# Nanobody substitutions against an Rv3235 family protein

The target is an Rv3235 family protein from Arcanobacterium phocae.

Target sequence: MKAQQPIDFDDDDRFALDRPLPADIVPATTFSARIVGQAIEVLHGHRPVRQLQSWLASGVYRALVSRAGLNQRLHGPAPQTSRPVIRRIHVNHPRRRIAEVSVVVHDGFRIRAVALRLEIHRNHWIVTALEIA

Starting nanobody, numbered sequentially along the chain: EVQLQASGGGLVQAGGSLRLSCAASRSIPNILSMGWYRQAPGKQRELVASIFSFGLLIYPDSVKGRFAISRDNAENTVYLQMNSLKPEDTAVYYCNTATQPMRAFWGQGTQVTVSS

Structure prediction before any mutation:
Amino acid sequence: MKAQQPIDFDDDDRFALDRPLPADIVPATTFSARIVGQAIEVLHGHRPVRQLQSWLASGVYRALVSRAGLNQRLHGPAPQTSRPVIRRIHVNHPRRRIAEVSVVVHDGFRIRAVALRLEIHRNHWIVTALEIA
Amino acid sequence: EVQLQASGGGLVQAGGSLRLSCAASRSIPNILSMGWYRQAPGKQRELVASIFSFGLLIYPDSVKGRFAISRDNAENTVYLQMNSLKPEDTAVYYCNTATQPMRAFWGQGTQVTVSS
């Protein structure tokens, strides 16, 4: 099979993701810890999902809105007895401006695995994929 | 204007130790994390150690058991104790402080050179 991408006169787009990180970038580990903690709170009904909107790609945001709504209908808000506790974070950079992150978090009830993809947009991280098991 | 001052680098033989320190020029409110990163020529900047305000410590496997991050809570100072140094630890080491409003402060680098 020879399914090739067409040769693109704008090759810089394919390599733009290896440009240096912005000088004042928040580390991917720190950004991920905050986003995962807040996303768990959203799923539990303890945080308005709109507070995450500026950090999530639109598809990720809509998926989180939908999942939080379903959780609310099925279980109502979770008891507010503990905050999520991040247990582990691992970050891999397939490109400088792309991070693939795995997080182990205790959500107050059970251990959850979370996977994130982060990309730099307008000098800050944006979550372009989010999977919460 | 907050500035982070990293110091303690230098030349050391393999198997040796160094202690890096990073002090803020003034208090930084709402700190979420502090950490150390390094960059060798031709390589990406990589995490070396991070400490979160809620107590989590993160070390990559390459330094786990050899390096220890610590923090002086009364001062906005973070330390990196580096033991059993190897030539592959040679890099410029940068410190970082990140806050709950998504802001980060990066220090000037300090050179660590480990000779064989």

All structures and binding changes here are computed predictions, and none has been checked by measurement.

## CDR3 and its partner loops at the target's helices

Mutant 1 combines L56F, I58S and M102E. The way I see it, this is a large predicted loss for binding against the starting design, our first reference. In that design, CDR2's Leu56 and Ile58 rest on the target's strand at Ile89, with Leu56 also reaching Ile86. CDR3's Met102 sits against target Val26, Phe31, Arg34 and Trp55. The mutant has no reliable pose. A carboxylate in that mostly greasy pocket is my suspect, although the CDR2 substitutions could share the blame.

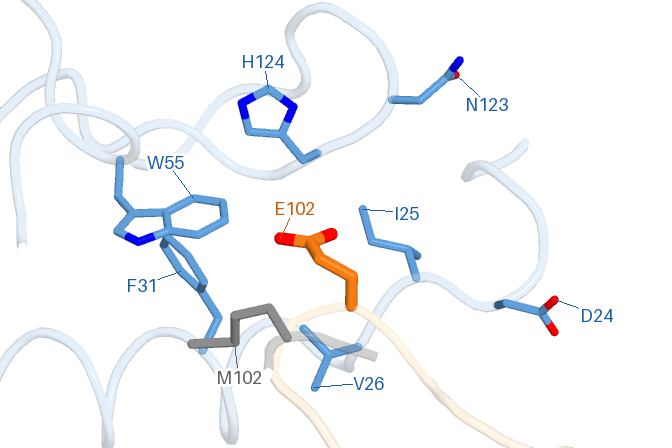
M102E is shown with target Val26, Phe31 and Trp55, with the old side chain gray, the new one orange and the target's residues blue. Dashes in these pictures mark polar contacts in a single prediction; some don't hold up in repeat predictions, and the text doesn't count them.

Mutant 2 carries S33V alone. For binding to the target, it is predicted to be strongly detrimental. Ser33 in CDR1 touches and hydrogen-bonds to Thr30 on a target helix, and with valine no convincing complex forms. Valine lacks the hydroxyl, but its branched bulk may matter more, by crowding the contact or disturbing the loop.

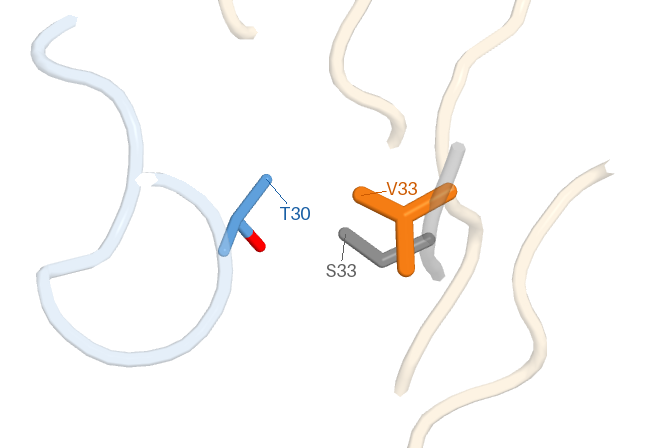
S33V is shown beside target Thr30.

Mutant 3 pairs L56Q with M102L. Its predicted binding falls far below that of the reference. Gln56 puts an amide where leucine met the target's strand isoleucines, while Leu102 keeps the pocket residue hydrophobic but makes it shorter and branched. There is no dependable pose, so the contacts cannot tell us what goes wrong.

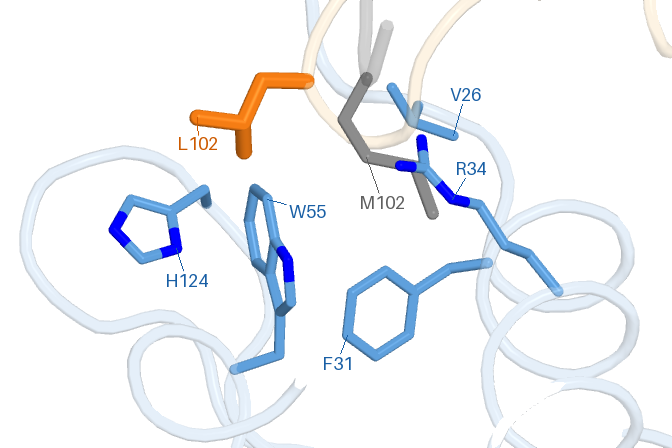
M102L, overlaid on the earlier design's pose, is shown with target Val26, Phe31, Arg34 and Trp55.

Mutant 4 combines L56Q, P101G and M102L. I read this as a predicted gain for binding, and it becomes the reference. Leu102 takes over methionine's pocket contacts. Gln56 trades target Ile89 for Val85 and hydrogen-bonds to the backbone of Ile86, a good use for an amide beside a strand. Pro101 only grazed target Arg34, and Gly101 makes no lasting contact.

Yet P101G is the only difference from mutant 3, so it is decisive in this background, perhaps by freeing CDR3 to seat the leucine. The framework also engages: binder Tyr37 hydrogen-bonds to target Thr29, Leu47 leans on that threonine, and Gln44 bonds to the backbone of target His93. Meanwhile binder Phe52, Phe54 and Ala98 lose their packing on target Ile89, Ile86 and Thr30, respectively.

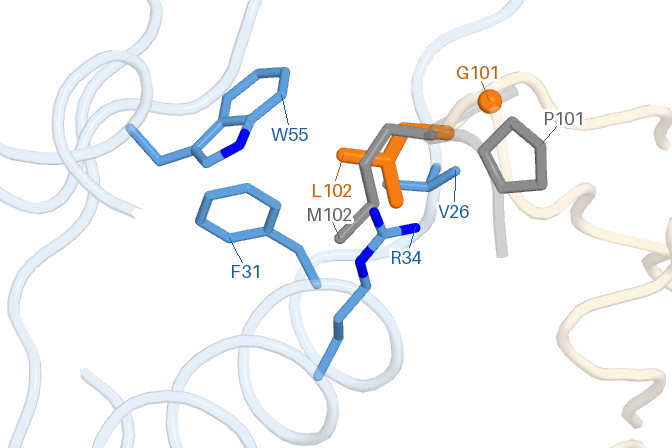
M102L and P101G are shown with target Val26, Phe31, Arg34 and Trp55.

Mutant 5 brings together F54Y, A98M and L102V. For binding, the set is predicted to be severely detrimental. In the reference, Phe54 lies against target Arg83, Ala98 just brushes target Val26 and Thr30, and Leu102 fills the pocket. Valine may be too short there, or methionine too large at 98, but with no credible pose I cannot separate these from the added hydroxyl at 54.

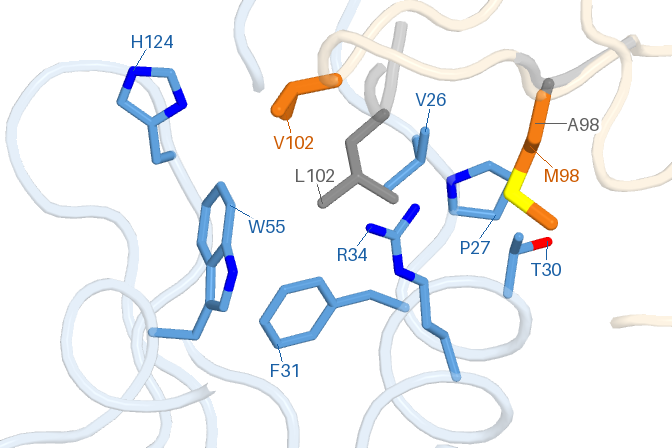
L102V and A98M, overlaid on the earlier design's pose, are shown with target Val26, Thr30, Phe31 and Trp55.

Mutant 6 makes the single substitution L102S. Its binding is predicted to underperform the reference by a wide margin, and it finds no well-defined pose. A small, polar serine presumably cannot cover target Val26, Phe31 and Trp55 as leucine does. With nothing else changed, this is good evidence that the pocket needs hydrophobic bulk.

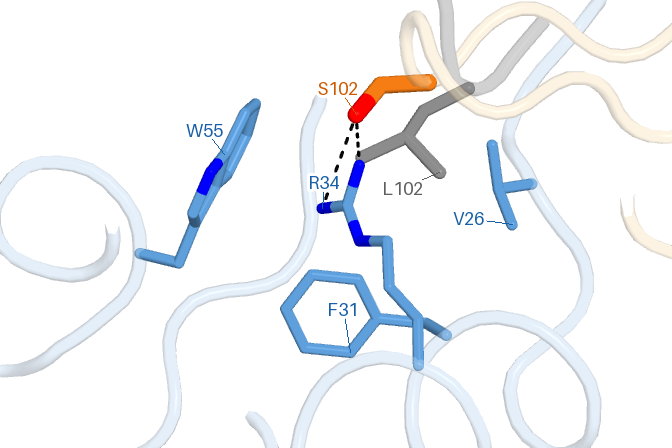
L102S is shown with target Val26, Phe31, Arg34 and Trp55.

## CDR1 and CDR2 near target Thr30 and Arg83

Mutant 7 carries F52W in CDR2. To my eye it is a predicted gain for binding, and we carry it forward. Tryptophan lies on target Thr30 and Ala33, just as phenylalanine did. The larger ring may cover the helix more fully, but the contacts offer no clear explanation. In fact, binder Leu32 loses its packing on Thr30 and Ser33 loses its hydrogen bond, so that bond appears dispensable.

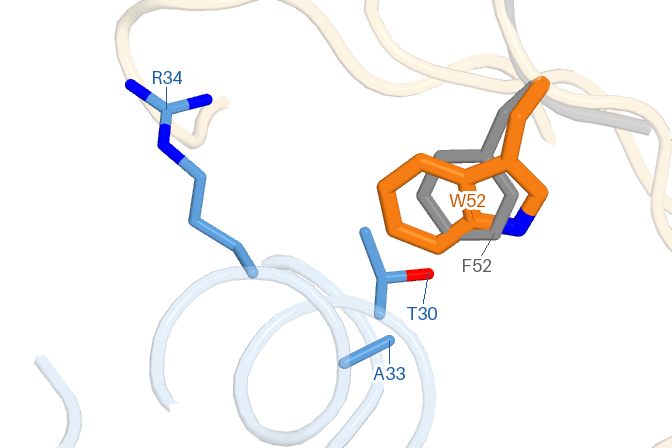
F52W is shown with target Thr30, Ala33 and Arg34.

Mutant 8 introduces L32F in CDR1. For binding to the target, this is computed to be highly detrimental. Leu32 only skims target Thr30 and Arg34, whereas phenylalanine packs against both. The extra contact therefore does not explain the result. Possibly the rigid ring is accommodated at a cost to the neighboring loops.

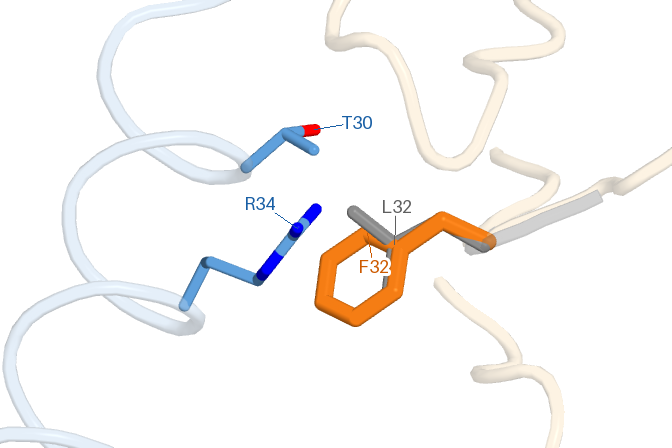
L32F is shown with target Thr30 and Arg34.

Mutant 9 pairs W52N with F54N. Its predicted binding outperforms the reference, which it now replaces. Asn52 gives up tryptophan's contacts with target Thr30 and Ala33 and makes no stable ones of its own. Asn54 keeps phenylalanine's contact with target Arg83 and adds a hydrogen bond, as suits an amide facing a guanidinium group.

Elsewhere, binder Leu32 returns to target Thr30 and framework Asp61 meets target Arg88, while Gln56 loses its bond to the target backbone. The new bond to Arg83 is an attractive explanation, but neither asparagine is tested alone.

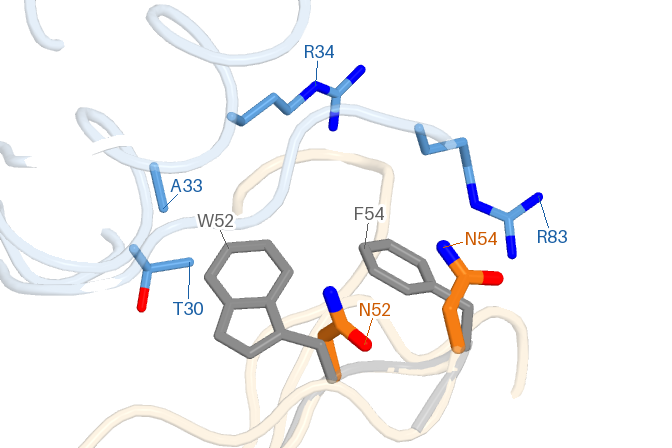
W52N and F54N are shown with target Thr30, Ala33 and Arg83.

## CDR3 along the target's Asp24 loop, with CDR1 and CDR2

Mutant 10 carries L102P. As I see it, this is a major predicted loss for binding. Proline abandons leucine's packing in the pocket and touches target His124 instead, with a backbone hydrogen bond to target Val26. Binder Leu32 shifts from target Thr30 to Arg34, and Gln44 lets go of target His93. I infer that a backbone bond is poor compensation for an unfilled pocket.

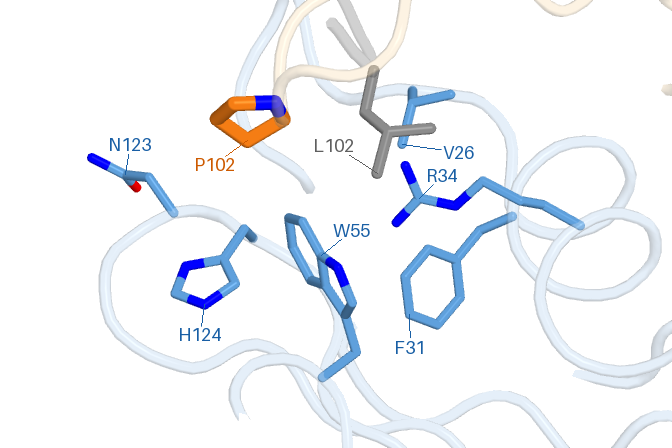
L102P is shown with target Val26, Phe31, Trp55 and His124.

Mutant 11 combines L57F, R103I and A104M. For binding, the combination is predicted to be very detrimental, with no trustworthy pose. In the reference, Leu57 hardly reaches target Ile86, but Arg103 forms a salt bridge with target Asp24. Ala104 pairs backbone to backbone with that aspartate while touching target Val26. Isoleucine cannot make the salt bridge and methionine may crowd the pairing, though the individual costs are unknown.

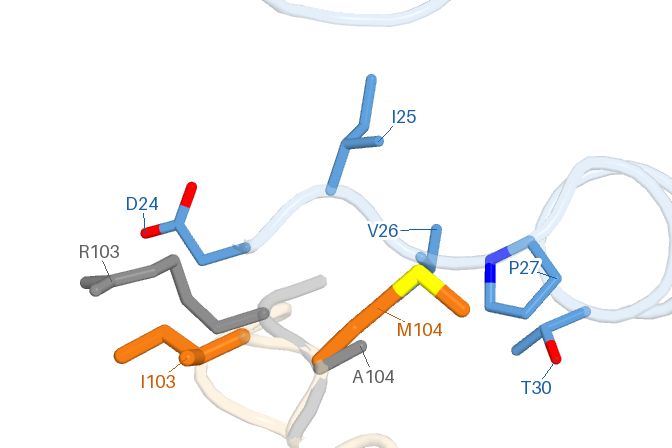
A104M and R103I, overlaid on the earlier design's pose, are shown with target Asp24, Ile25 and Val26.

Mutant 12 combines P29F, L57I and A104G. Its modelled binding trails the reference badly, and no clear pose emerges. Binder Pro29 has no persistent target contact, and Leu57 is peripheral, so any effect there may come through loop shape. Glycine at 104 could still make the backbone bond, but it removes the methyl group beside target Val26 and loosens the chain. Any of these could contribute.

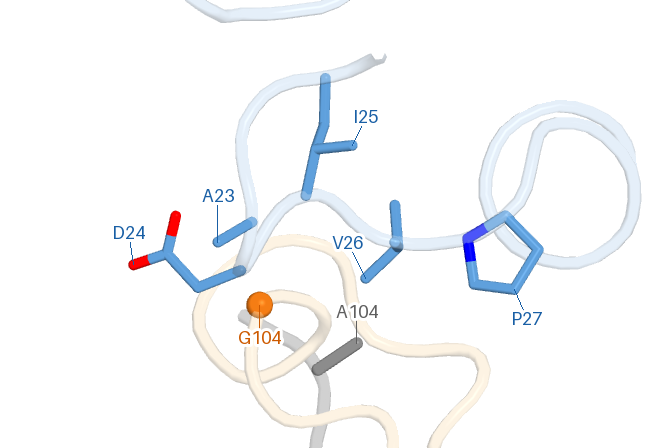
A104G, overlaid on the earlier design's pose, is shown with target Asp24, Val26 and Pro27.

Mutant 13 brings together L32Q, L102V and R103M. I take this as a heavy predicted loss for binding. It makes the binder's contact with target Thr30 polar, shortens the pocket residue and removes the charge facing target Asp24. The model cannot place it with confidence. Valine at 102 also featured in mutant 5, which makes it suspect, but both times it has company.

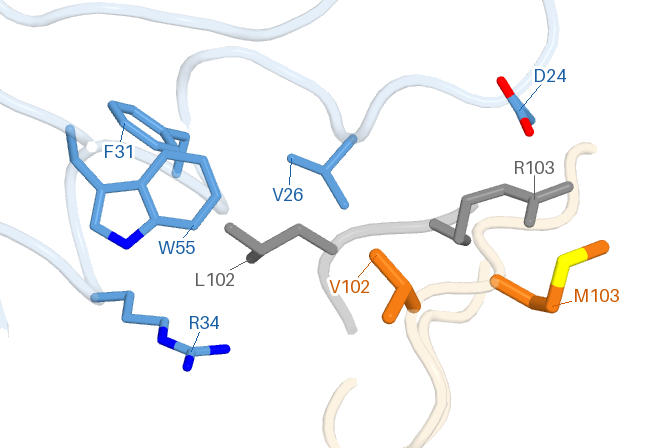
L102V and R103M, overlaid on the earlier design's pose, are shown with target Asp24, Val26, Phe31 and Trp55.

Mutant 14 pairs S33V with N54F. For binding to the target, the pair is predicted to be sharply detrimental, again without a reliable pose. Phenylalanine at 54 cannot keep the side-chain hydrogen bond to target Arg83, though earlier references tolerated it. Ser33 now scarcely touches target Thr30. Since S33V was damaging by itself, I suspect valine's shape more than any lost contact.

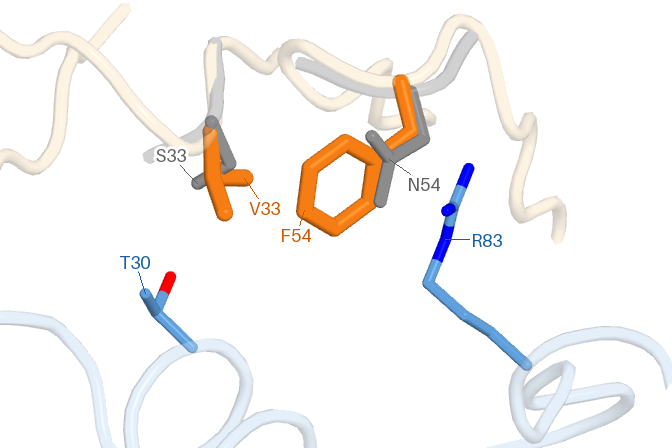
N54F and S33V, overlaid on the earlier design's pose, are shown with target Thr30 and Arg83.

Mutant 15 carries A104K alone. Its binding is expected to underperform the reference greatly, and no settled pose is found. Alanine fits against target Val26 while its backbone bonds to target Asp24. Lysine might seem a match for that aspartate, but a long, charged side chain probably does not fit where the backbones run so close.

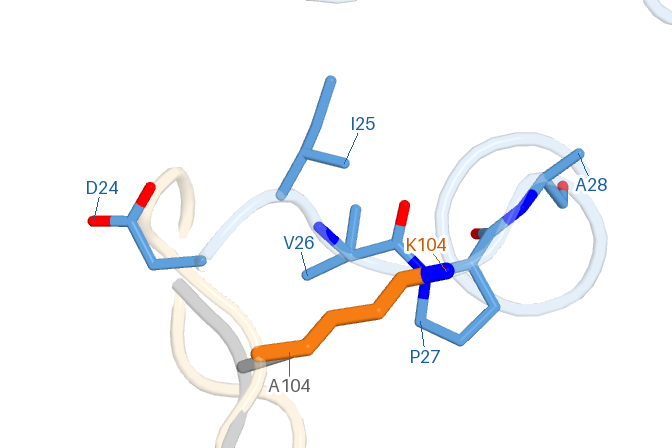
A104K, overlaid on the earlier design's pose, is shown with target Asp24, Val26 and Pro27.

## What the target wants from a binder

The best design overall is mutant 9, which carries F52N, F54N, L56Q, P101G and M102L relative to the start. It has a confidently modelled interface and is predicted to bind far better than the starting nanobody.

Final sequence: EVQLQASGGGLVQAGGSLRLSCAASRSIPNILSMGWYRQAPGKQRELVASINSNGQLIYPDSVKGRFAISRDNAENTVYLQMNSLKPEDTAVYYCNTATQGLRAFWGQGTQVTVSS

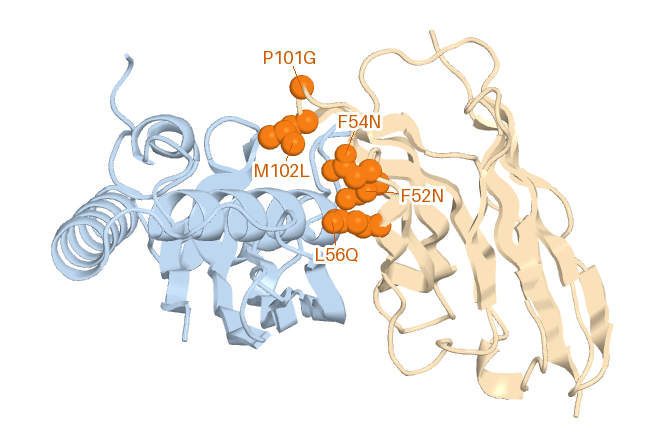
The final complex is shown with the target pale blue, the binder pale orange and the side chains that differ from the start as orange spheres.

The predictions favor a sizeable aliphatic side chain at binder position 102, against target Val26, Phe31, Arg34 and Trp55. Methionine serves in the starting design, and leucine serves when glycine precedes it. They also favor keeping Ala104 against the target's Asp24 loop and Arg103 for its salt bridge, although the arginine is never changed alone.

In CDR2, the favored design offers Asn54 to target Arg83, Gln56 to Val85 and Ile58 to Ile86, and it needs no aromatic ring at 52. The framework contributes too: binder Tyr37 and Trp106 lie on target Pro27, Tyr37 and Leu47 meet Thr29, Gln44 bonds to His93, and Asp61 forms a salt bridge with Arg88.

The clearest things to avoid, each predicted to be costly by itself, are serine or proline at binder position 102, lysine at 104, phenylalanine at 32 and valine at 33.